# Side-chain recognition between a nanobody and a phosphoesterase

The target was a phosphoesterase from Eubacteriales: MDGSQIYCVHDRGVEGGIMMKLIVFSDSHRRNSSDMLVIIDEEKPDAVLHLGDVVDDADDIRSVYPDLKVYNVRGNNDYGWRAQDVQDNLIVCAGQVKLFLTHGHLYGVRRNTKALAAAARRHDCQMALYGHTHEAEIDRDGGILIANPGSISLPYVAAPPSYLRLVIEETDIQPEIIYLDQKR

The starting nanobody, numbered sequentially rather than by an antibody scheme, was: EVQLVESGGGVVQPGRSLRLSCAASGFTSTDYLDHWVRQAPGKGLEWIGNINGGGFTLYNPSLKSLVTISRDDSTNTLYLQMNSLRAEDTAIYYCARRVRNEEEEDDELILYWGKGTLVTVSS

Backbone model:
Amino acid sequence: MDGSQIYCVHDRGVEGGIMMKLIVFSDSHRRNSSDMLVIIDEEKPDAVLHLGDVVDDADDIRSVYPDLKVYNVRGNNDYGWRAQDVQDNLIVCAGQVKLFLTHGHLYGVRRNTKALAAAARRHDCQMALYGHTHEAEIDRDGGILIANPGSISLPYVAAPPSYLRLVIEETDIQPEIIYLDQKR
Amino acid sequence: EVQLVESGGGVVQPGRSLRLSCAASGFTSTDYLDHWVRQAPGKGLEWIGNINGGGFTLYNPSLKSLVTISRDDSTNTLYLQMNSLRAEDTAIYYCARRVRNEEEEDDELILYWGKGTLVTVSS
């Protein structure tokens, strides 16, 4: 757990008082990336987070948006040469908050999120982001926000595909689950 | 053992409101995610929304203005309030409870389904 690298989303020339927007995807599973690209074009985020399953989908975003900051972690279906240099966990700094990124499979998130919350707390993170279950969820464990964007491709329990929008102002985090139109 | 039982379905006129109930029994975990799902005749499943153990709710955006999900923890009962019902709301309505497996050797999600309750919106 001490192998986590820290990356900061730098302010675009203004410190303090600036709203940062992050878009979080997970569990895209080699489906057509067109939905994620449309969302990025519409949302115009400061950075994209991809929580794994699979790394190839994050690379597709980079190929279309070479100047966009994309941070991704390895999921349980990420193996082989494309995934060998991708971390299992990352810490992303945005505004004055730290976000703990993981796919979640190494923290037993199908059992509960207690180990995940503990890891985020050990790294002084205010939020933990996970996937793996394909279920969108926003919860809180003590002072830690815990959120799953759901699957952009293969949602559970007949839910529409989804992603997470984070709006961050200094220390304030405003998470929102966004569902895609089911006619797709 | 564990059980989910829906009730409150029936025939209702268009424009009316209806509240469905789902009684949960036999569950020992408080770390769960409760869903309402419906299936119209000849159609696939349509997710309505969910509520977690902490009371956070998420809704299908196409239904968000028409439905409200709540839970009474003292009676372990999940509710679906539906307003301004239309003929296209005719469906079998199911509740489902997803529990996280708390045993260390098994990390599978466990989803329990109720039997469903039929709602018919008709003049």
């Amino acid at each position: 757990m001490d192998g986590s690298q820290i990356y900061c989303v730098h302010d675009r020339g203004v410190e303090g008082g600036i709203m940062m927007k992050l878009i979080v995807f997970s569990d895209s599973h080699r489906r057509n990336s067109s939905d994620m690209l449309v969302i990025i074009d519409e949302e115009k985020p400061d950075a994209v987070l991809h929580l794994g399953d699979v790394v190839d989908d994050a690379d597709d975003i980079r190929s279309v948006y070479p100047d966009l900051k994309v941070y991704n972690v390895r999921g349980n279906n990420d193996y082989g040469w494309r995934a060998q240099d991708v971390q299992d966990n990352l810490i992303v700094c945005a505004g004055q908050v730290k976000l703990f990124l993981t796919h979640g499979h190494l923290y037993g998130v199908r059992r509960n999120t207690k180990a995940l919350a503990a890891a985020a707390r050990r790294h002084d993170c205010q939020m933990a982001l996970y996937g793996h279950t394909h279920e969108a969820e926003i919860d809180r464990d003590g002072g830690i926000l815990i959120a799953n964007p759901g699957s952009i491709s293969l949602p559970y329990v007949a839910a529409p595909p989804s992603y997470l929008r984070l709006v961050i102002e200094e220390t304030d985090i405003q998470p929102e689950i966004i569902y895609l139109d089911q006619k797709r | 053992e564990v059980q989910l039982v829906e009730s409150g379905g029936g025939v209702v006129q268009p424009g009316r409101s209806l509240r469905l109930s789902c009684a949960a029994s036999g569950f020992t975990s408080t770390d769960y995610l409760d869903h309402w799902v419906r299936q119209a005749p000849g159609k696939g499943l349509e997710w309505i929304g969910n509520i977690n153990g902490g009371g956070f709710t998420l809704y299908n955006p196409s239904l968000k203005s028409l439905v409200t999900i709540s839970r009474d923890d003292s009676t372990n009962t999940l509710y679906l309030q539906m307003n301004s019902l239309r003929a296209e709301d005719t469906a079998i309505y199911y509740c489902a409870r997803r529990v996280r497996n708390e045993e260390e050797e098994d990390d599978e999600l466990i989803l329990y389904w109720g039997k469903g309750t039929l709602v018919t919106v008709s003049s």

All structures and outcomes described here were computed by structure prediction, and none was measured.

## 1. G54N + E104W + L109M

This variant gave a predicted gain and became the baseline. In CDR2, G54 had made no steady contact, whereas N54 hydrogen-bonded to target D139. In CDR3, the longer, flexible M109 kept leucine's contacts with target R110 and T133 and also reached Y156. Binder position 104 only grazed target R111 either way. The new contacts may have outweighed the loss of binder N52's hydrogen bond to the target I138 backbone.

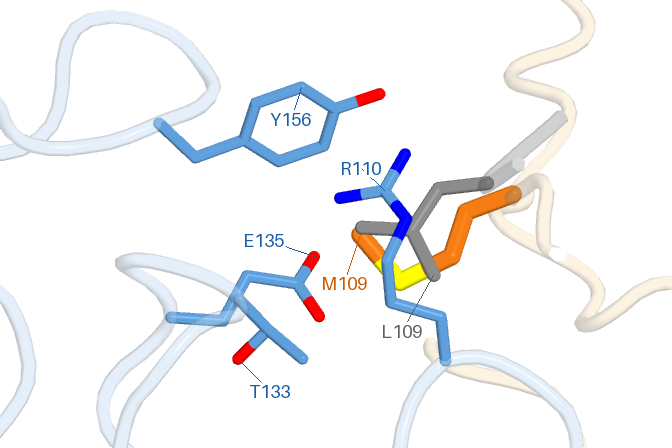
L109M beside target R110, T133, E135 and Y156, with the old side chain gray, the new one orange and target residues blue. Dashes in these pictures mark polar contacts in a single prediction; the description keeps to bonds found in a majority of the models.

## 2. F56V + R98G + E103D

These substitutions caused a large predicted loss, and the binder could not be placed reliably. F56 had rested against target D139 and R98 had formed a salt bridge with target E135, while E103 had no steady partner. Removing the ring and the positive charge therefore seemed more consequential than shortening the acid.

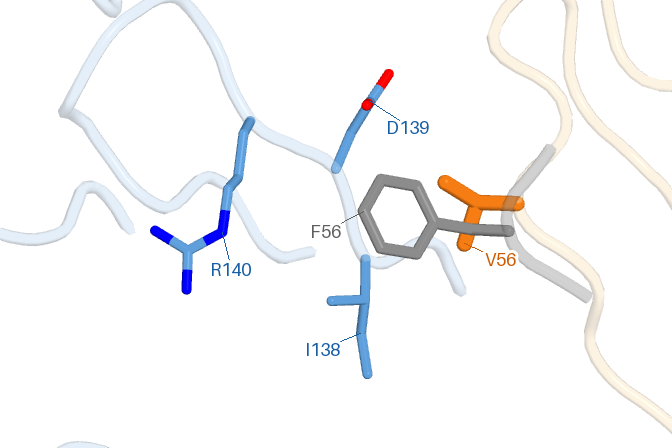
F56V beside target I138, D139 and R140.

## 3. N101Y + L111Y

The pair was predicted to be tolerated, scoring level with the baseline, and was not retained. In CDR3, L111 had touched target Y156 and V157. Tyrosine kept the V157 contact and exchanged Y156 for packing and a hydrogen bond with target E135, apparently an even trade. Binder position 101 stayed peripheral.

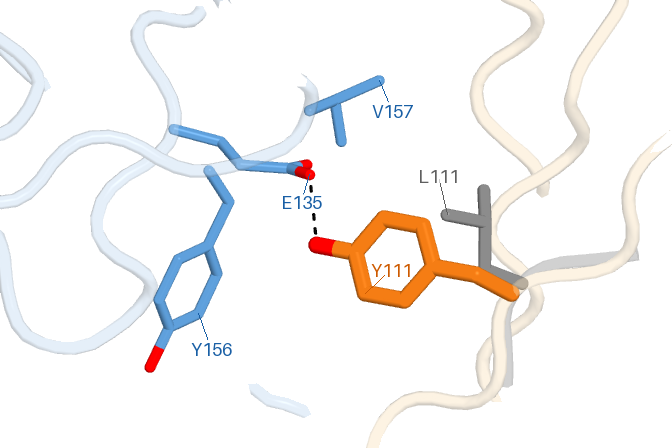
L111Y with target E135, Y156 and V157.

## 4. H35F + Y59T

The variant scored far below the baseline and yielded no dependable complex. H35 in CDR1 had lain against target V157, while Y59 in CDR2 had only brushed target Y179. Phenylalanine is larger than histidine and lacks its hydrogen-bonding nitrogens, which may have mattered, although Y59T could have contributed.

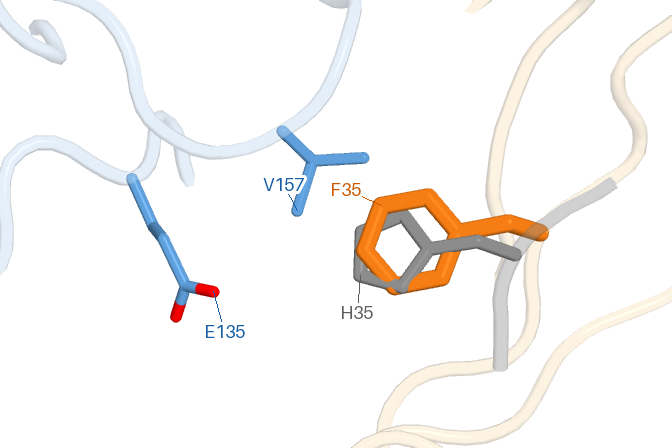
H35F with target E135 and V157.

## 5. T57L + W104S

The calculation favored this pair, and both were carried forward. Position 57 in CDR2 had no steady target contact before or after, and S104 skimmed target R111 much as tryptophan had. The contacts did not explain the gain.

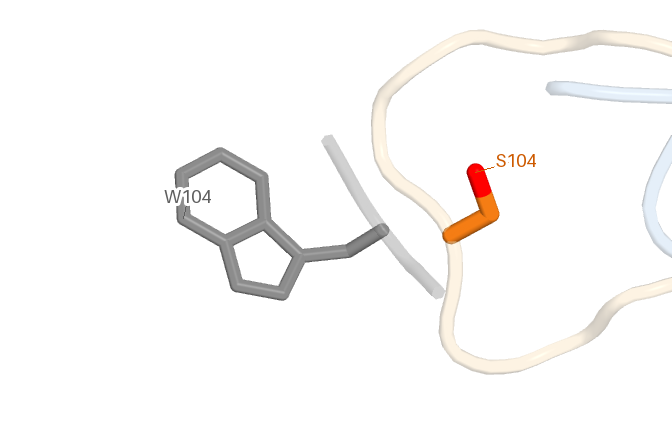
W104S, with the old binder superimposed on the new pose.

## 6. E102P + D106E + E108T

Predicted binding was stronger, making this the new baseline. All three CDR3 residues lay at the margin: P102 kept slight contact with target R111 and N112, while E106 and T108 began to brush target R111 and R110, respectively. Proline restricts the backbone, so a better-organized loop was one possible explanation.

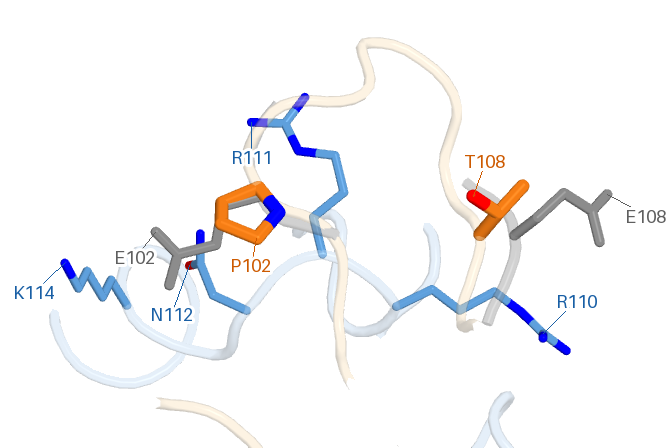
E102P + E108T near target R110, R111, N112 and K114.

## 7. F56K + R98S

This combination was predicted to be severely damaging and left the binding geometry uncertain. F56 had covered target I138, D139 and R140, and R98 had formed salt bridges with target E135 and E137. Serine has neither the reach nor the charge to pair with those acids, and lysine put a charge where a nonpolar ring had been. Either could have been costly.

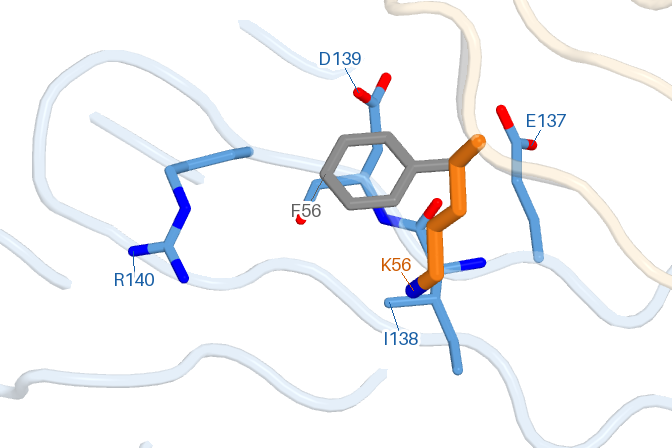
F56K overlaid on the earlier pose, beside target E137, I138, D139 and R140.

## 8. N54G + E106P + D107A

The variant scored below the baseline. N54G removed hydrogen bonds to target D139 and the R140 backbone. D107 in CDR3 had hydrogen-bonded to target H132 and the backbone of R110 and R111, whereas alanine offered only packing. P106 gave up a marginal contact. A new salt bridge from binder E105 to target R111 apparently did not compensate for the missing hydrogen bonds.

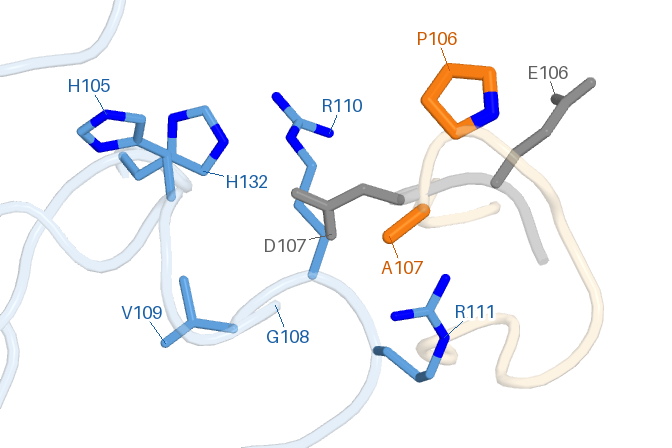
D107A + E106P with target G108, R110, R111 and H132.

## 9. R98M + R100H + D107W

A large predicted loss followed, with no reliable placement of the binder. R100 in CDR3 had hydrogen-bonded to target Y130 and the V109 backbone, paired with E137, and lain along R110 through N112. Replacing it together with R98 and D107 removed three well-connected charged groups, for which nonpolar and aromatic side chains seemed poor substitutes.

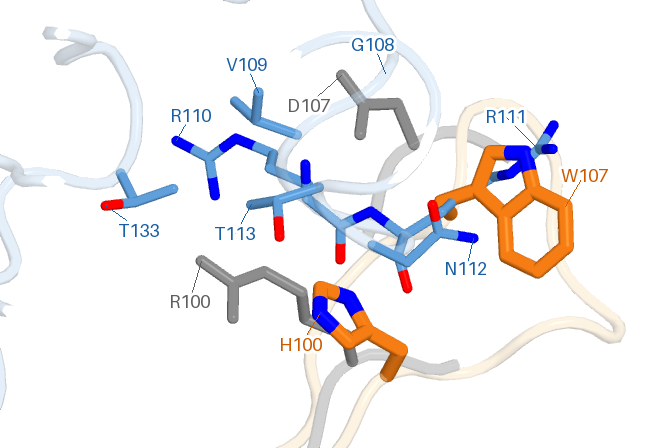
R100H + D107W overlaid on the earlier pose, near target G108 through T113 and T133.

## 10. L33R + D107Y

The calculation strongly disfavored this pair. In CDR1, R33 kept leucine's contact with target E135 and added salt bridges to E135 and E137. However, binder R98 lost its own bridge to target E137, suggesting that the arginines competed. Y107 kept none of aspartate's hydrogen bonds and found no steady partner.

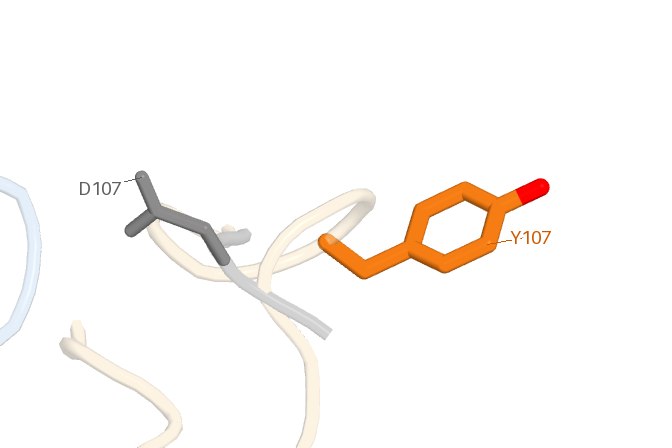
D107Y, with the old binder superimposed on the new pose.

## 11. F56D + L58D + N101D

Predicted binding was much weaker, and no trustworthy complex emerged. In CDR2, F56 had lain along the target strand at I138 through R140, and L58 against target A136 and I177. Carboxylates are costly to bury against nonpolar groups, and D56 might also have repelled target D139. Binder N101 had been only marginally involved.

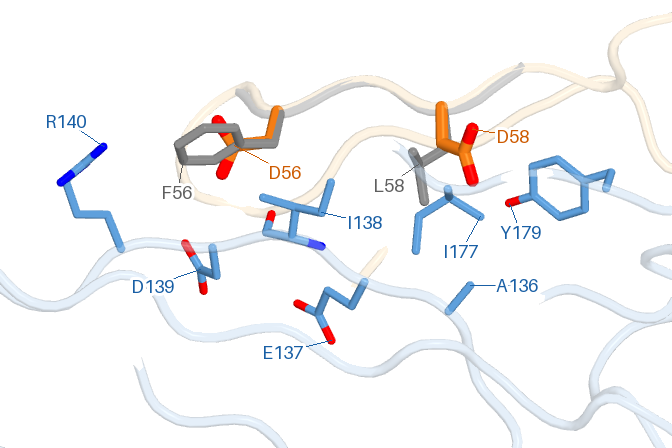
L58D + F56D overlaid on the earlier pose, near target A136 through R140, I177 and Y179.

## 12. L58M + R100K

These substitutions produced a predicted loss. M58 kept leucine's contacts and added target E137 and Y179. K100 still bonded to the target V109 backbone but lost the Y130 hydrogen bond, the E137 salt bridge and the N112 contact. Positive charge alone appeared insufficient, probably because arginine's broad guanidinium group can span partners that lysine's amine cannot.

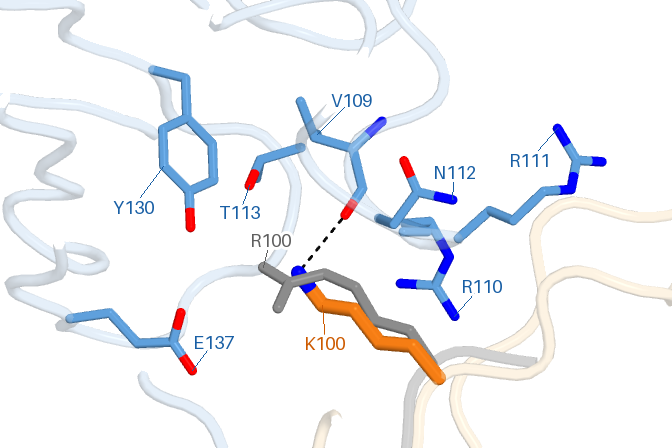
R100K with target V109 through T113, Y130 and E137.

## 13. R100N + D107Y + M109W

This variant scored far below the baseline. N100 hydrogen-bonded to the target R111 backbone but no longer engaged V109, Y130 or E137, and Y107 merely grazed target R110. W109 added a hydrogen bond to the target R110 backbone and contact with E135. These additions apparently could not replace the original polar network.

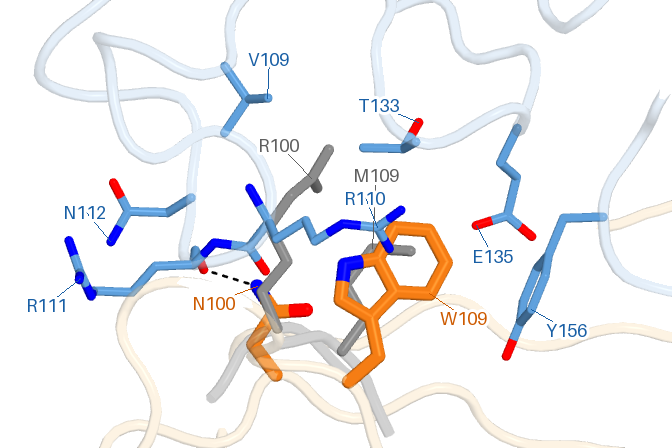
R100N + M109W with target R110, R111, T133, E135 and Y156.

## 14. L33A + F56I

The pair was predicted to be advantageous and entered the baseline. A33 largely withdrew from target E135, which gained a hydrogen bond from binder H35, perhaps because alanine left more room. I56 kept the packing against target I138 and D139 but gave up R140, and framework W47 gained contact with target V157. An aromatic ring at binder position 56 thus appeared dispensable, though neither substitution could be credited alone.

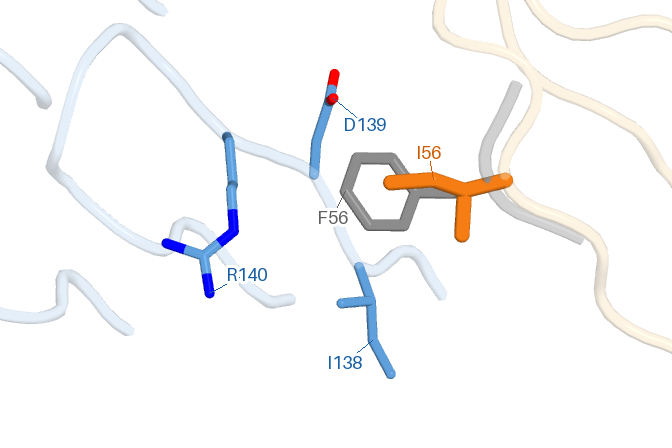
F56I beside target I138, D139 and R140.

## 15. I56L + P102K + E106F

The result was a large predicted loss. L56 touched target D139 but no longer I138, suggesting that side-chain shape mattered. K102 made a backbone hydrogen bond to target R111, but it brought a positive charge near target K114 and removed proline's constraint. F106 made no steady contact. Poorer packing, repulsion and loop flexibility were all plausible causes.

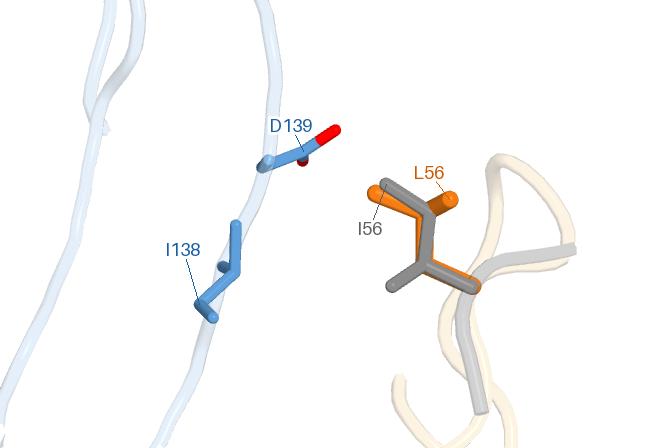
I56L beside target I138 and D139.

## 16. L58T + R100S

Predicted binding was much weaker than for the baseline. T58 lost contact with target I177 and only skimmed A136 and Y179, while S100 retained just a slight touch on target R110. Binder N52, R98 and D107 also lost their respective bonds to target I138, E137 and R110, suggesting that the shorter side chains unsettled the wider interface.

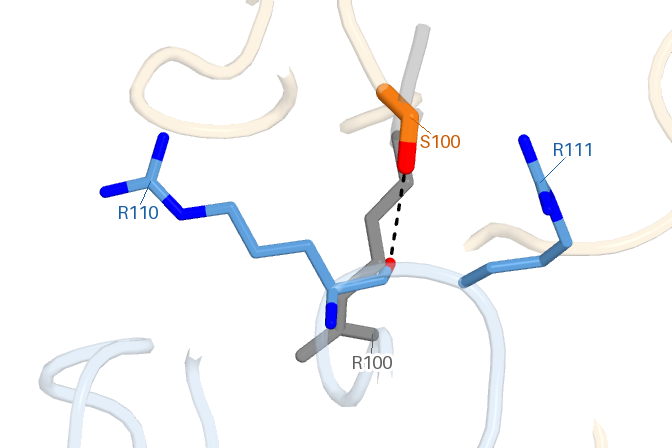
R100S near target R110 and R111, with the old binder superimposed on the new pose.

## 17. R100Y + N101E + T108D

The calculation disfavored this variant. Y100 lay against target R110 and R111 without arginine's polar bonds, and E101 had no steady partner. Binder D108 and D31 gained salt bridges to target R110 and R111, respectively, but binder R98 lost its bridge to target E137. The new ion pairs seemed not to make up for those lost.

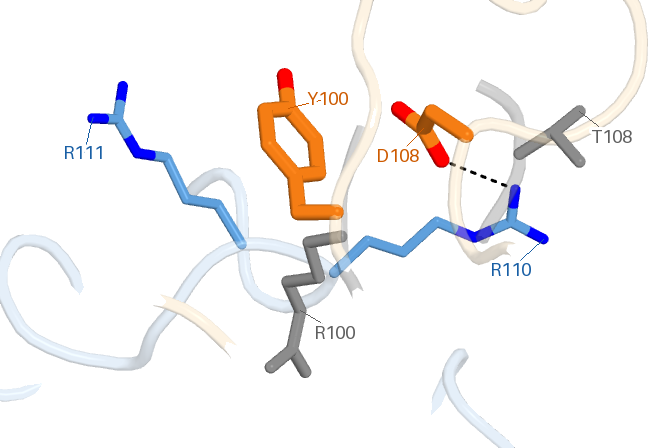
R100Y + T108D near target R110 and R111, with the old binder superimposed on the new pose.

## The resulting design and the target's preferences

Variant 14 was the best overall. It carried L33A + G54N + F56I + T57L + E102P + E104S + D106E + E108T + L109M, scored far above the starting design, and had a confidently predicted interface.

Its sequence was: EVQLVESGGGVVQPGRSLRLSCAASGFTSTDYADHWVRQAPGKGLEWIGNINGNGILLYNPSLKSLVTISRDDSTNTLYLQMNSLRAEDTAIYYCARRVRNPESEEDTMILYWGKGTLVTVSS

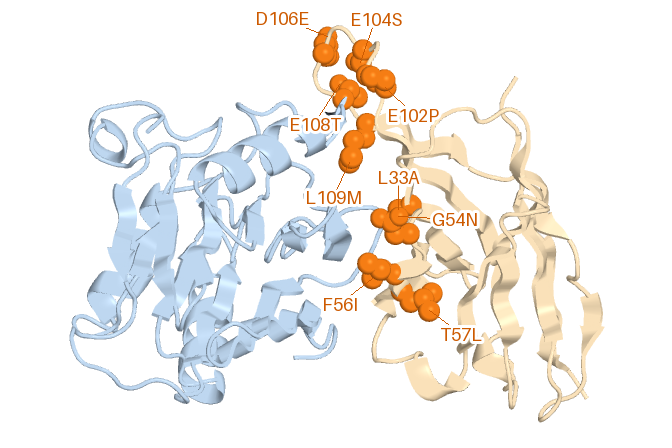
The final complex, with the target pale blue, the binder pale orange and side chains that differ from the start as orange spheres.

Because substitutions always came in groups, preferences at single positions remained inferences. The predictions favored a charged CDR3 core: R98 against target E135 and E137, R100 linking target V109, Y130 and E137, and D107 bonded to the backbone of target R110 and R111. Every variant that replaced any of the three scored lower.

Around that core, they favored hydrophobic I56 and L58 against target I138, A136 and I177, and flexible M109 against target R110, T133 and Y156. Polar H35, N52 and N54 supplied hydrogen bonds to target E135, the I138 backbone and D139, and a small residue suited binder position 33. Binder L111 and W113 met target V157, while W47, which was never varied, covered target V157 through P160 and Y179.

The predictions disfavored combinations that put charges at binder positions 56 or 58, phenylalanine at 35, or lysine at 102 near target K114. Above all, they favored preserving the polar network of R98, R100 and D107 over trading it for new contacts elsewhere.